# Designing a minibinder for a bacterial four-helix bundle protein

The target is a four-helix bundle protein from bacteria.

Target sequence: MLRTYQDLKVWQKAYALCLRVYKVTRIFPAEERYGLTSQMRRAAISIPCNIAEGYGRKTRKEYVQALYIAYGFNCVLETHVLWAVYLGYIASEGMKGLEEEIREVERMLKGLISSLESKE

Starting binder sequence: SSPANSRLKARLVRLIIENIDLNKKYRKKVLETSDADKKKEYLLLAQMYPDKVEDSAIELREVPRQEAREEQ

Here is the predicted structure of the unmutated complex.
């Protein structure tokens, strides 16, 4: 049976989160085009990309390393969301939805890393 | 694959984890405070660690490429 990274639930959630970030940032002020908007989108894209790359690696250690990178970008994204809320670009209610999606991806990454590390 | 590269990768992963933990600490403080000046102060502190995570992640990804080139 052939498997792809697209079958991973964590990848699917990270992909959906990335699309959500692009949608939310469309309404940010123009002065943020090369600032917060660009930074948030870069962090959001990096999460599913690193999951997919890790899935294609030959060893478990390399897979875990890529998952830690994805985890790091998930934290970067959450920090940018807090900035966006502080600056008034995202309403506090809108933050709850994004925060829930970010935390879900975090839990899935931590769980997958823990599972892979415990097998050795 | 080399012992030196394995130690470098392990160190970079530890740095990523440490900076994630520090970033989480200050993000929690942002959420716990209602004072706008304190929120900004904690956001600035939280922001110190995302750049370090990014730098370590980039370097970690490049270690295999350096090995491949050096073997040629």
């Amino acid at each position: 049976m052939l498997r792809t990274y697209q079958d991973l639930k964590v990848w699917q959630k990270a992909y959906a989160l990335c699309l959500r970030v692009y949608k939310v940032t469309r309404i940010f002020p123009a002065e943020e085009r090369y600032g917060l908007t660009s930074q948030m989108r870069r962090a959001a894209i990096s999460i599913p990309c690193n999951i997919a790359e890790g899935y294609g690696r030959k060893t478990r250690k390399e897979y875990v390393q890529a998952l830690y990178i994805a985890y790091g970008f998930n934290c970067v994204l959450e920090t940018h969301v807090l900035w966006a809320v502080y600056l008034g670009y995202i309403a506090s209610e809108g933050m709850k939805g994004l925060e829930e999606e970010i935390r879900e991806v975090e839990r899935m990454l931590k769980g997958l890393i823990s599972s892979l590390e415990s097998k050795e | 694959s080399s012992p030196a590269n394995s130690r470098l990768k392990a160190r970079l992963v530890r740095l990523i984890i440490e900076n994630i933990d520090l970033n989480k600490k200050y993000r929690k403080k942002v959420l716990e405070t209602s004072d706008a000046d304190k929120k900004k102060e904690y956001l600035l502190l939280a922001q110190m660690y995302p750049d370090k995570v990014e730098d370590s992640a980039i370097e970690l990804r490049e270690v295999p490429r350096q090995e491949a080139r050096e073997e040629q």

Every structure and binding effect described here is computed, and none has been measured experimentally.

## Mutant 1

What does p.Val53Ser, in the binder's second helix, do to binding?

Prediction: The mutant is predicted to bind much more weakly, so the starting binder remains the working design. Val53 rests against target Gly72, whereas the serine version cannot be placed reliably on the target. Glycine leaves room on a helix surface, and a small polar serine probably covers that space less well than valine.

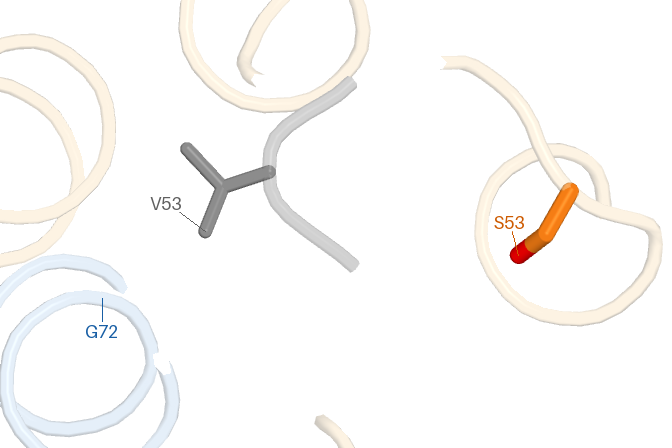
Close-up of p.Val53Ser by target Gly72, overlaid on the earlier pose, with the old side chain gray, the new one orange and target residues blue. Only one of the repeated predictions is pictured each time, with dashes for its possible hydrogen bonds; the text counts only contacts that most of the models share.

## Mutant 2

How does an aromatic ring fare in the first helix, with p.Val13Phe?

Prediction: Predicted binding is weaker, and valine stays. Either side chain lies against target Gln65 and Tyr68, so the contacts alone do not explain the loss. The rigid ring may simply fit less comfortably.

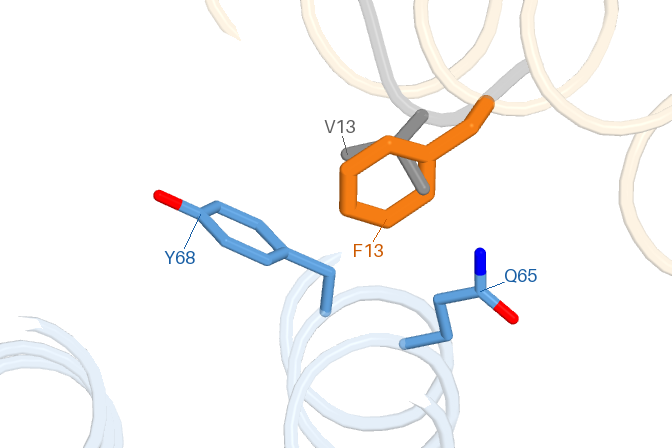
Mutation p.Val13Phe with target Gln65 and Tyr68.

## Mutant 3

What if p.Lys40Leu trades a charge for a hydrophobic side chain in the second helix?

Prediction: Predicted binding is essentially unchanged, and the mutation is not kept. Lys40 touches target Tyr86, and leucine reaches target Trp83 as well. An added contact need not bring a net gain.

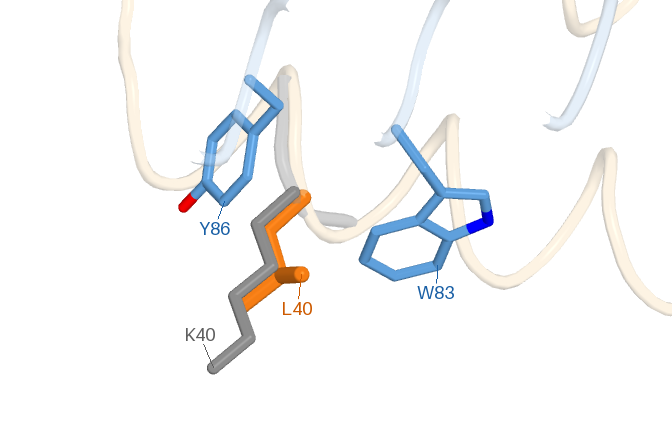
Mutation p.Lys40Leu beside target Trp83 and Tyr86.

## Mutant 4

Does shortening a first-helix side chain with p.Lys9Thr matter?

Prediction: The mutant is predicted to bind about as well, and lysine stays. Threonine preserves the contact with target Gln65, which suggests that neither length nor positive charge is essential here.

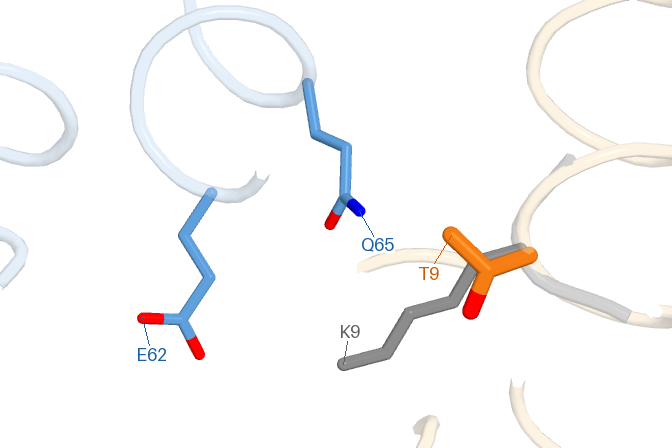
Mutation p.Lys9Thr near target Glu62 and Gln65.

## Mutant 5

What happens when p.Lys24Gly removes a first-helix side chain altogether?

Prediction: Predicted binding hardly moves, and the working design stands. Lys24 hydrogen-bonds to target Tyr71 and forms a salt bridge with target Glu106, but also sits near the positive target Lys110. Glycine gives all this up, while binder Arg27 picks up target Cys75. The gains and losses may roughly cancel.

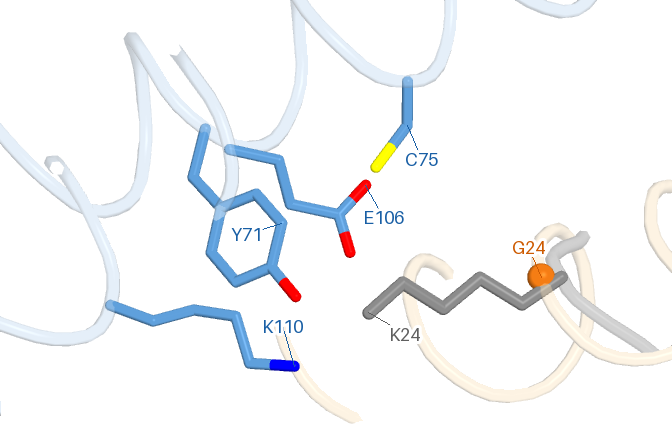
Mutation p.Lys24Gly with target Tyr71, Cys75, Glu106 and Lys110.

## Mutant 6

What comes of p.Gln47Glu, which turns a second-helix amide into an acid?

Prediction: Predicted binding is reduced, so glutamine stays. Both residues hydrogen-bond to target Trp83. Their shapes are so alike that charge is the likely cause, since a carboxylate is more costly to draw out of water than an amide.

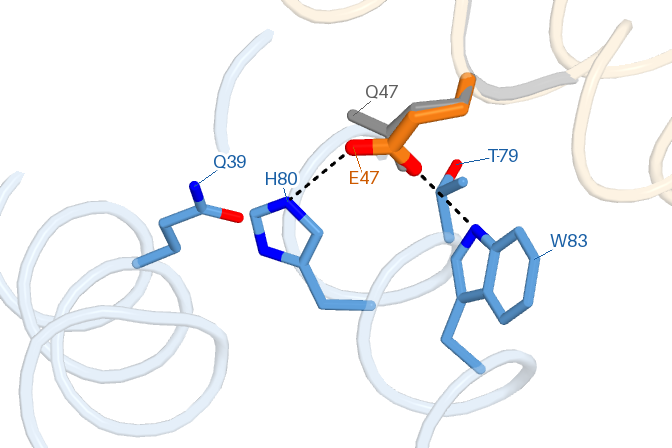
Mutation p.Gln47Glu among target Gln39, Thr79, His80 and Trp83.

## Mutant 7

How does the second helix respond to p.Leu43Ile together with p.Ala57Val?

Prediction: Predicted binding is much weaker, and neither mutation is kept. Leu43 nestles against target Leu82, Trp83 and Tyr86, and isoleucine loses Leu82. Binder residue 57 meets target Ile69 either way. Both new side chains branch close to the backbone, which may disturb the helix or its fit, but their effects cannot be separated.

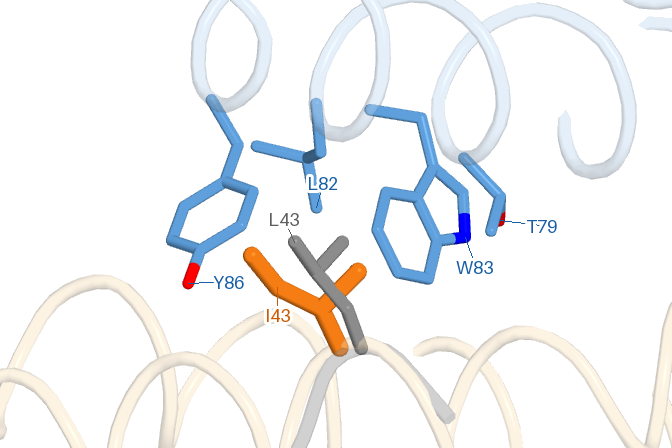
Mutation p.Leu43Ile with target Thr79, Leu82, Trp83 and Tyr86.

## Mutant 8

What does extra bulk from p.Leu60Trp do in the second helix?

Prediction: This mutant is predicted to bind far more weakly and is set aside. Leu60 lies against target Gln65 and Ile69, and with tryptophan no dependable bound arrangement emerges. The indole ring may be too large for the space.

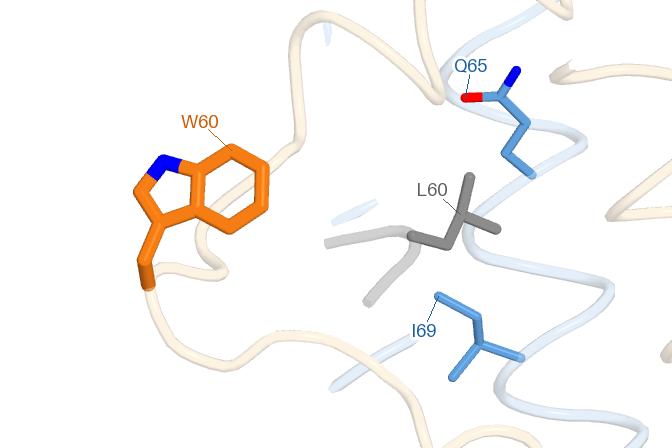
Mutation p.Leu60Trp, overlaid on the earlier pose, by target Gln65 and Ile69.

## Mutant 9

What if p.Lys9Ile removes one charge while p.Leu60Glu introduces another?

Prediction: Predicted binding is sharply reduced, and both mutations are dropped. In the working design, Lys9 touches target Gln65, and Leu60 touches target Gln65 and Ile69. The mutant's placement is uncertain. Since binder position 9 tolerates threonine, suspicion falls on the acid beside the hydrophobic Ile69, though it is not tested alone.

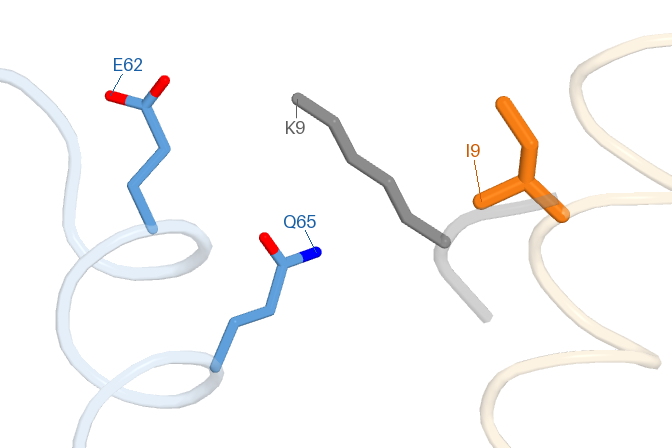
Mutation p.Lys9Ile, overlaid on the earlier pose, near target Glu62 and Gln65.

## Mutant 10

Does p.Gln66Glu, late in the second helix, make a difference?

Prediction: Predicted binding is about the same, so glutamine remains. Gln66 has no lasting contact with the target, and glutamate only grazes target Glu62. The position seems too peripheral for this charge to matter.

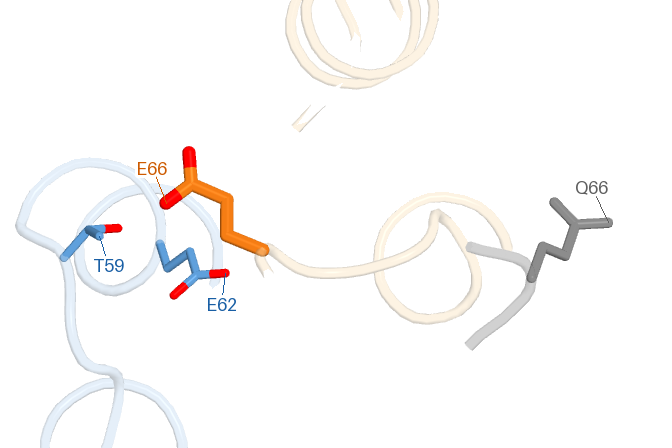
Mutation p.Gln66Glu near target Thr59 and Glu62, with the old binder overlaid on the new pose.

## Mutant 11

How do p.Ile16Phe and p.Arg27His, both in the first helix, fare together?

Prediction: The pair is predicted to bind much more weakly and is not kept. Ile16 only brushes target Tyr68 and Ile69, while phenylalanine presses on them and on target Gly72. Arg27 lies along target Glu78, Thr79 and Leu82. Histidine loses Thr79 and replaces the salt bridge to Glu78 with a hydrogen bond.

Other contacts shift too: binder Val13 leaves target Tyr68, and binder Lys24 gains target Cys75 but loses its hydrogen bond to target Tyr71. The missing salt bridge, crowding by the phenyl ring or both could be responsible.

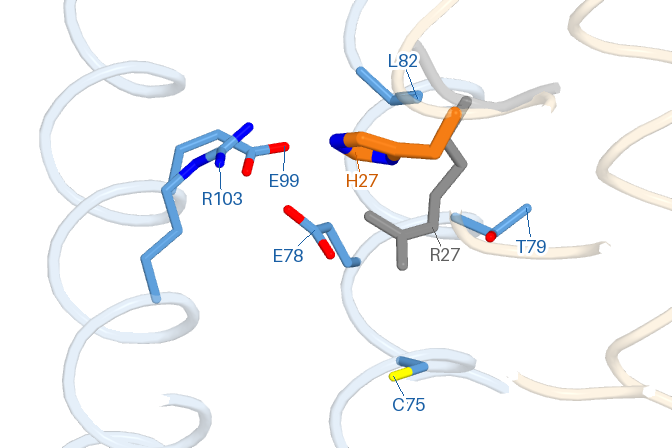
Mutation p.Arg27His with target residues including Cys75, Glu78, Thr79 and Leu82.

## Mutant 12

What follows when p.Leu43Ile is paired with p.Pro50Trp in the second helix?

Prediction: Predicted binding is far weaker, and the working design stands. Leu43 normally meets target Leu82, Trp83 and Tyr86, and Pro50 meets target Val76 and Thr79. The mutant yields no trustworthy complex. Tryptophan may overfill proline's place, but p.Leu43Ile also appears in mutant 7 and may contribute.

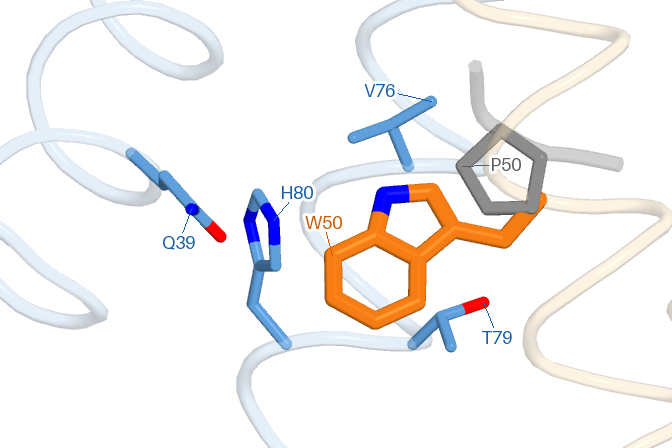
Mutation p.Pro50Trp among target Gln39, Val76, Thr79 and His80.

## Mutant 13

What does a more polar first helix bring, with p.Ser6Glu and p.Ile20Thr?

Prediction: The mutant is predicted to bind much more tightly and becomes the working design. Ser6 has no stable partner, whereas glutamate forms a salt bridge with target Lys61. Threonine keeps Ile20's contacts with target Tyr71 and Cys75 but leaves target Gly72, and binder Asn23 now touches Cys75 too. The new charge pair is a plausible reason, although neither mutation is tested separately.

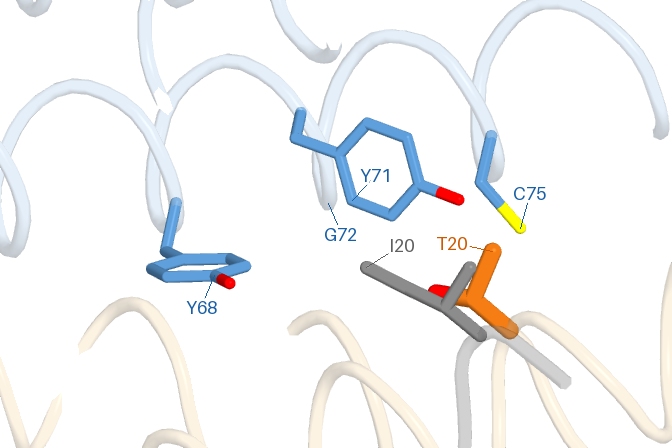
Mutation p.Ile20Thr with target Tyr68, Tyr71, Gly72 and Cys75.

## Mutant 14

How does p.Pro64Met, toward the end of the second helix, affect binding?

Prediction: Predicted binding is improved, and the mutation joins the working design. Proline scarcely reaches Arg57, in a target loop. Methionine makes a backbone hydrogen bond to it and settles against target Arg57, Glu62, Gln65 and Ala66. These gains appear to outweigh any repulsion as binder Glu71 comes close to target Glu62.

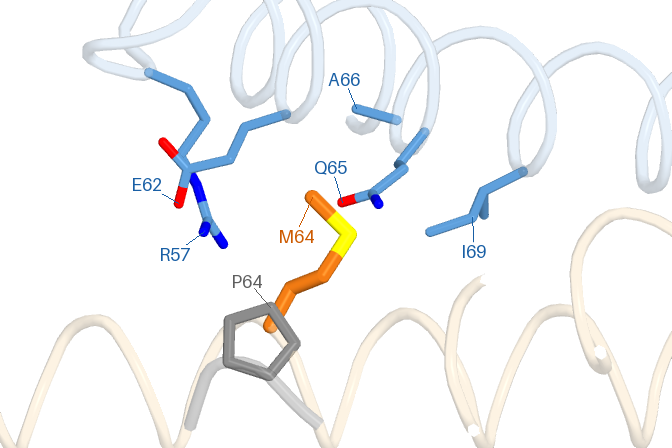
Mutation p.Pro64Met among target Arg57, Glu62, Gln65, Ala66 and Ile69.

## Mutant 15

What if p.Leu60Lys and p.Arg61Ala move a positive charge one place along the second helix?

Prediction: Predicted binding is greatly reduced, and both mutations are discarded. In the working design, Leu60 and Arg61 rest on target Ile69, with Leu60 also meeting target Gln65. The mutant has no well-defined position on the target. The same happens in mutants 8 and 9, which points to the loss of leucine, though losing arginine may also matter.

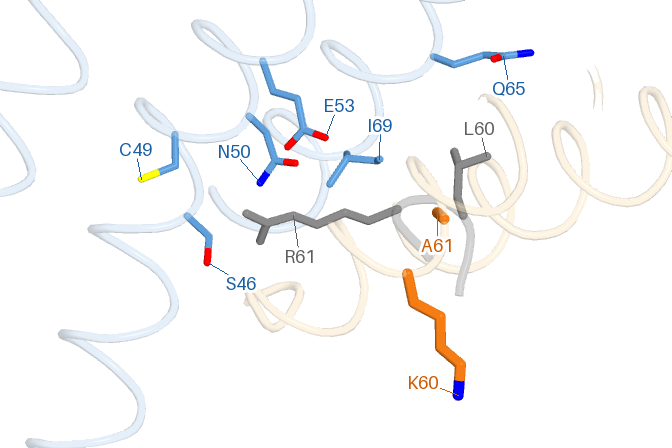
Mutations p.Leu60Lys and p.Arg61Ala, overlaid on the earlier pose, with target residues including Glu53, Gln65 and Ile69.

## Mutant 16

What does a large ring do at binder position 20, with p.Thr20Tyr?

Prediction: Predicted binding is practically unchanged, and threonine stays. Tyrosine retains target Tyr71 and Cys75 and extends to hydrogen-bond with target Glu106, while binder Val53 loses touch with target Val76. The position seems to accept quite different sizes.

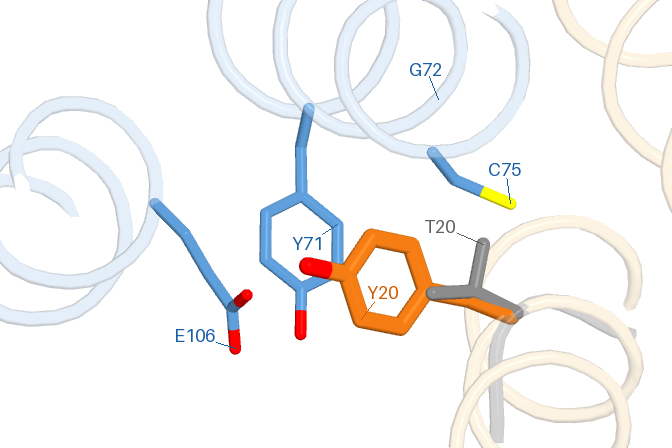
Mutation p.Thr20Tyr with target Tyr71, Gly72, Cys75 and Glu106.

## Mutant 17

Do longer hydrophobic side chains, one in each helix, change anything with p.Val13Met and p.Ala68Leu?

Prediction: The mutant is predicted to bind about as tightly and is not adopted. Val13 now touches only target Tyr68, and methionine adds target Gln65. Leucine firms up alanine's faint contact with target Arg57. Binder Lys9 gains a hydrogen bond to Gln65 and binder Ile17 reaches target Tyr71, but binder Leu60 loses Gln65, perhaps offsetting the gains.

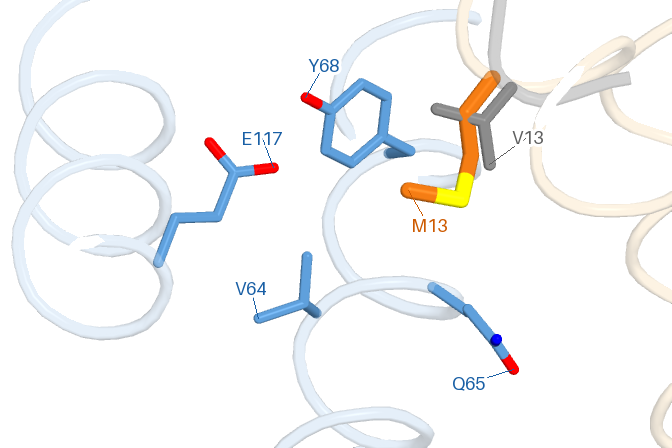
Mutation p.Val13Met near target Val64, Gln65, Tyr68 and Glu117.

## Mutant 18

What about p.Val13Thr combined with p.Glu71Ala near the binder's C-terminus?

Prediction: Predicted binding stays about level, and neither mutation is carried forward. Threonine, shaped much like valine, still meets target Tyr68. Alanine removes the negative charge near target Glu62, while binder Leu60 again loses target Gln65. That repulsion may be minor, or its removal may be masked.

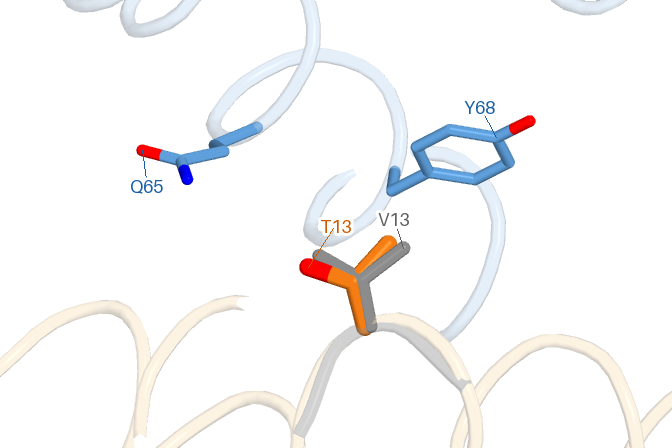
Mutation p.Val13Thr beside target Gln65 and Tyr68.

## Mutant 19

What is the effect of p.Pro50Ala, within the second helix?

Prediction: Predicted binding is stronger, and this becomes the working design. Proline touches target Val76 and Thr79, while alanine keeps only Thr79. Binder Glu54 gains Val76, and binder Val53 shifts from Val76 to target Cys75. Alanine restores the backbone hydrogen-bond donor that proline lacks, so a more regular helix may seat its neighbors better without the bulk of tryptophan.

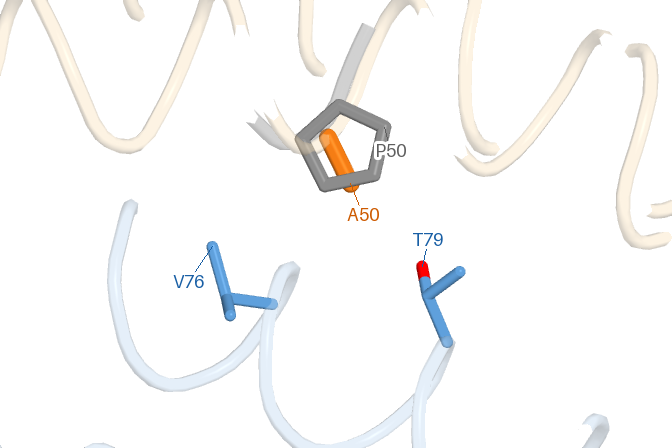
Mutation p.Pro50Ala with target Val76 and Thr79.

## What does this target want from a binder?

The best design of the series carries p.Ser6Glu, p.Ile20Thr, p.Pro50Ala and p.Pro64Met. It is predicted to bind much more tightly than the starting binder, through a confidently modelled interface.

Final binder sequence: SSPANERLKARLVRLIIENTDLNKKYRKKVLETSDADKKKEYLLLAQMYADKVEDSAIELREVMRQEAREEQ

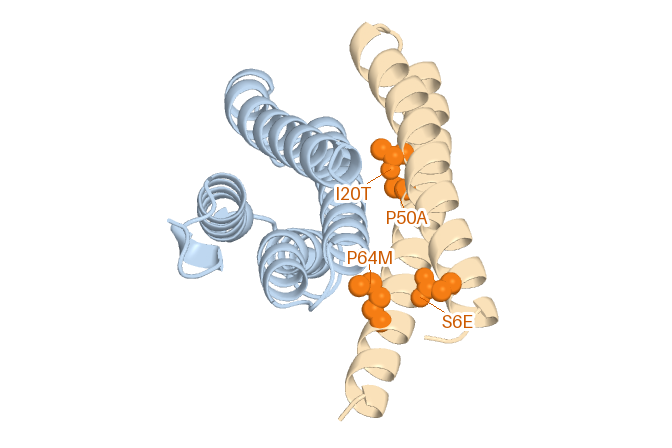
The whole final complex, with the target pale blue, the binder pale orange and side chains that differ from the start shown as orange spheres.

The predictions favor closely fitting nonpolar side chains along the binder's second helix. Leu43 meets target Leu82, Trp83 and Tyr86, Val53 covers target Gly72, Ala57 and Leu60 meet target Ile69, and Met64 reaches the target loop at Arg57. Alanine is preferred to proline at binder position 50, and neutral glutamine to glutamate at 47.

On the first helix, the favored design pairs an acid at position 6, facing target Lys61, with threonine at 20, where tyrosine does about as well. It keeps Asn23 hydrogen-bonded to target Thr79 and Arg27 in a salt bridge with target Glu78, though their separate contributions are unknown. Binder positions 9, 24, 40 and 66 tolerate the single mutations tried.

The predictions argue against serine at binder position 53, phenylalanine at 13 and tryptophan at 60. Less certainly, because the evidence comes from paired mutations, they disfavor a charge at 60, tryptophan at 50, branching near the backbone at 43 and 57, and Phe16 combined with His27. Overall, they favor side chains matched in size and polarity to their place over those that merely touch more of the target.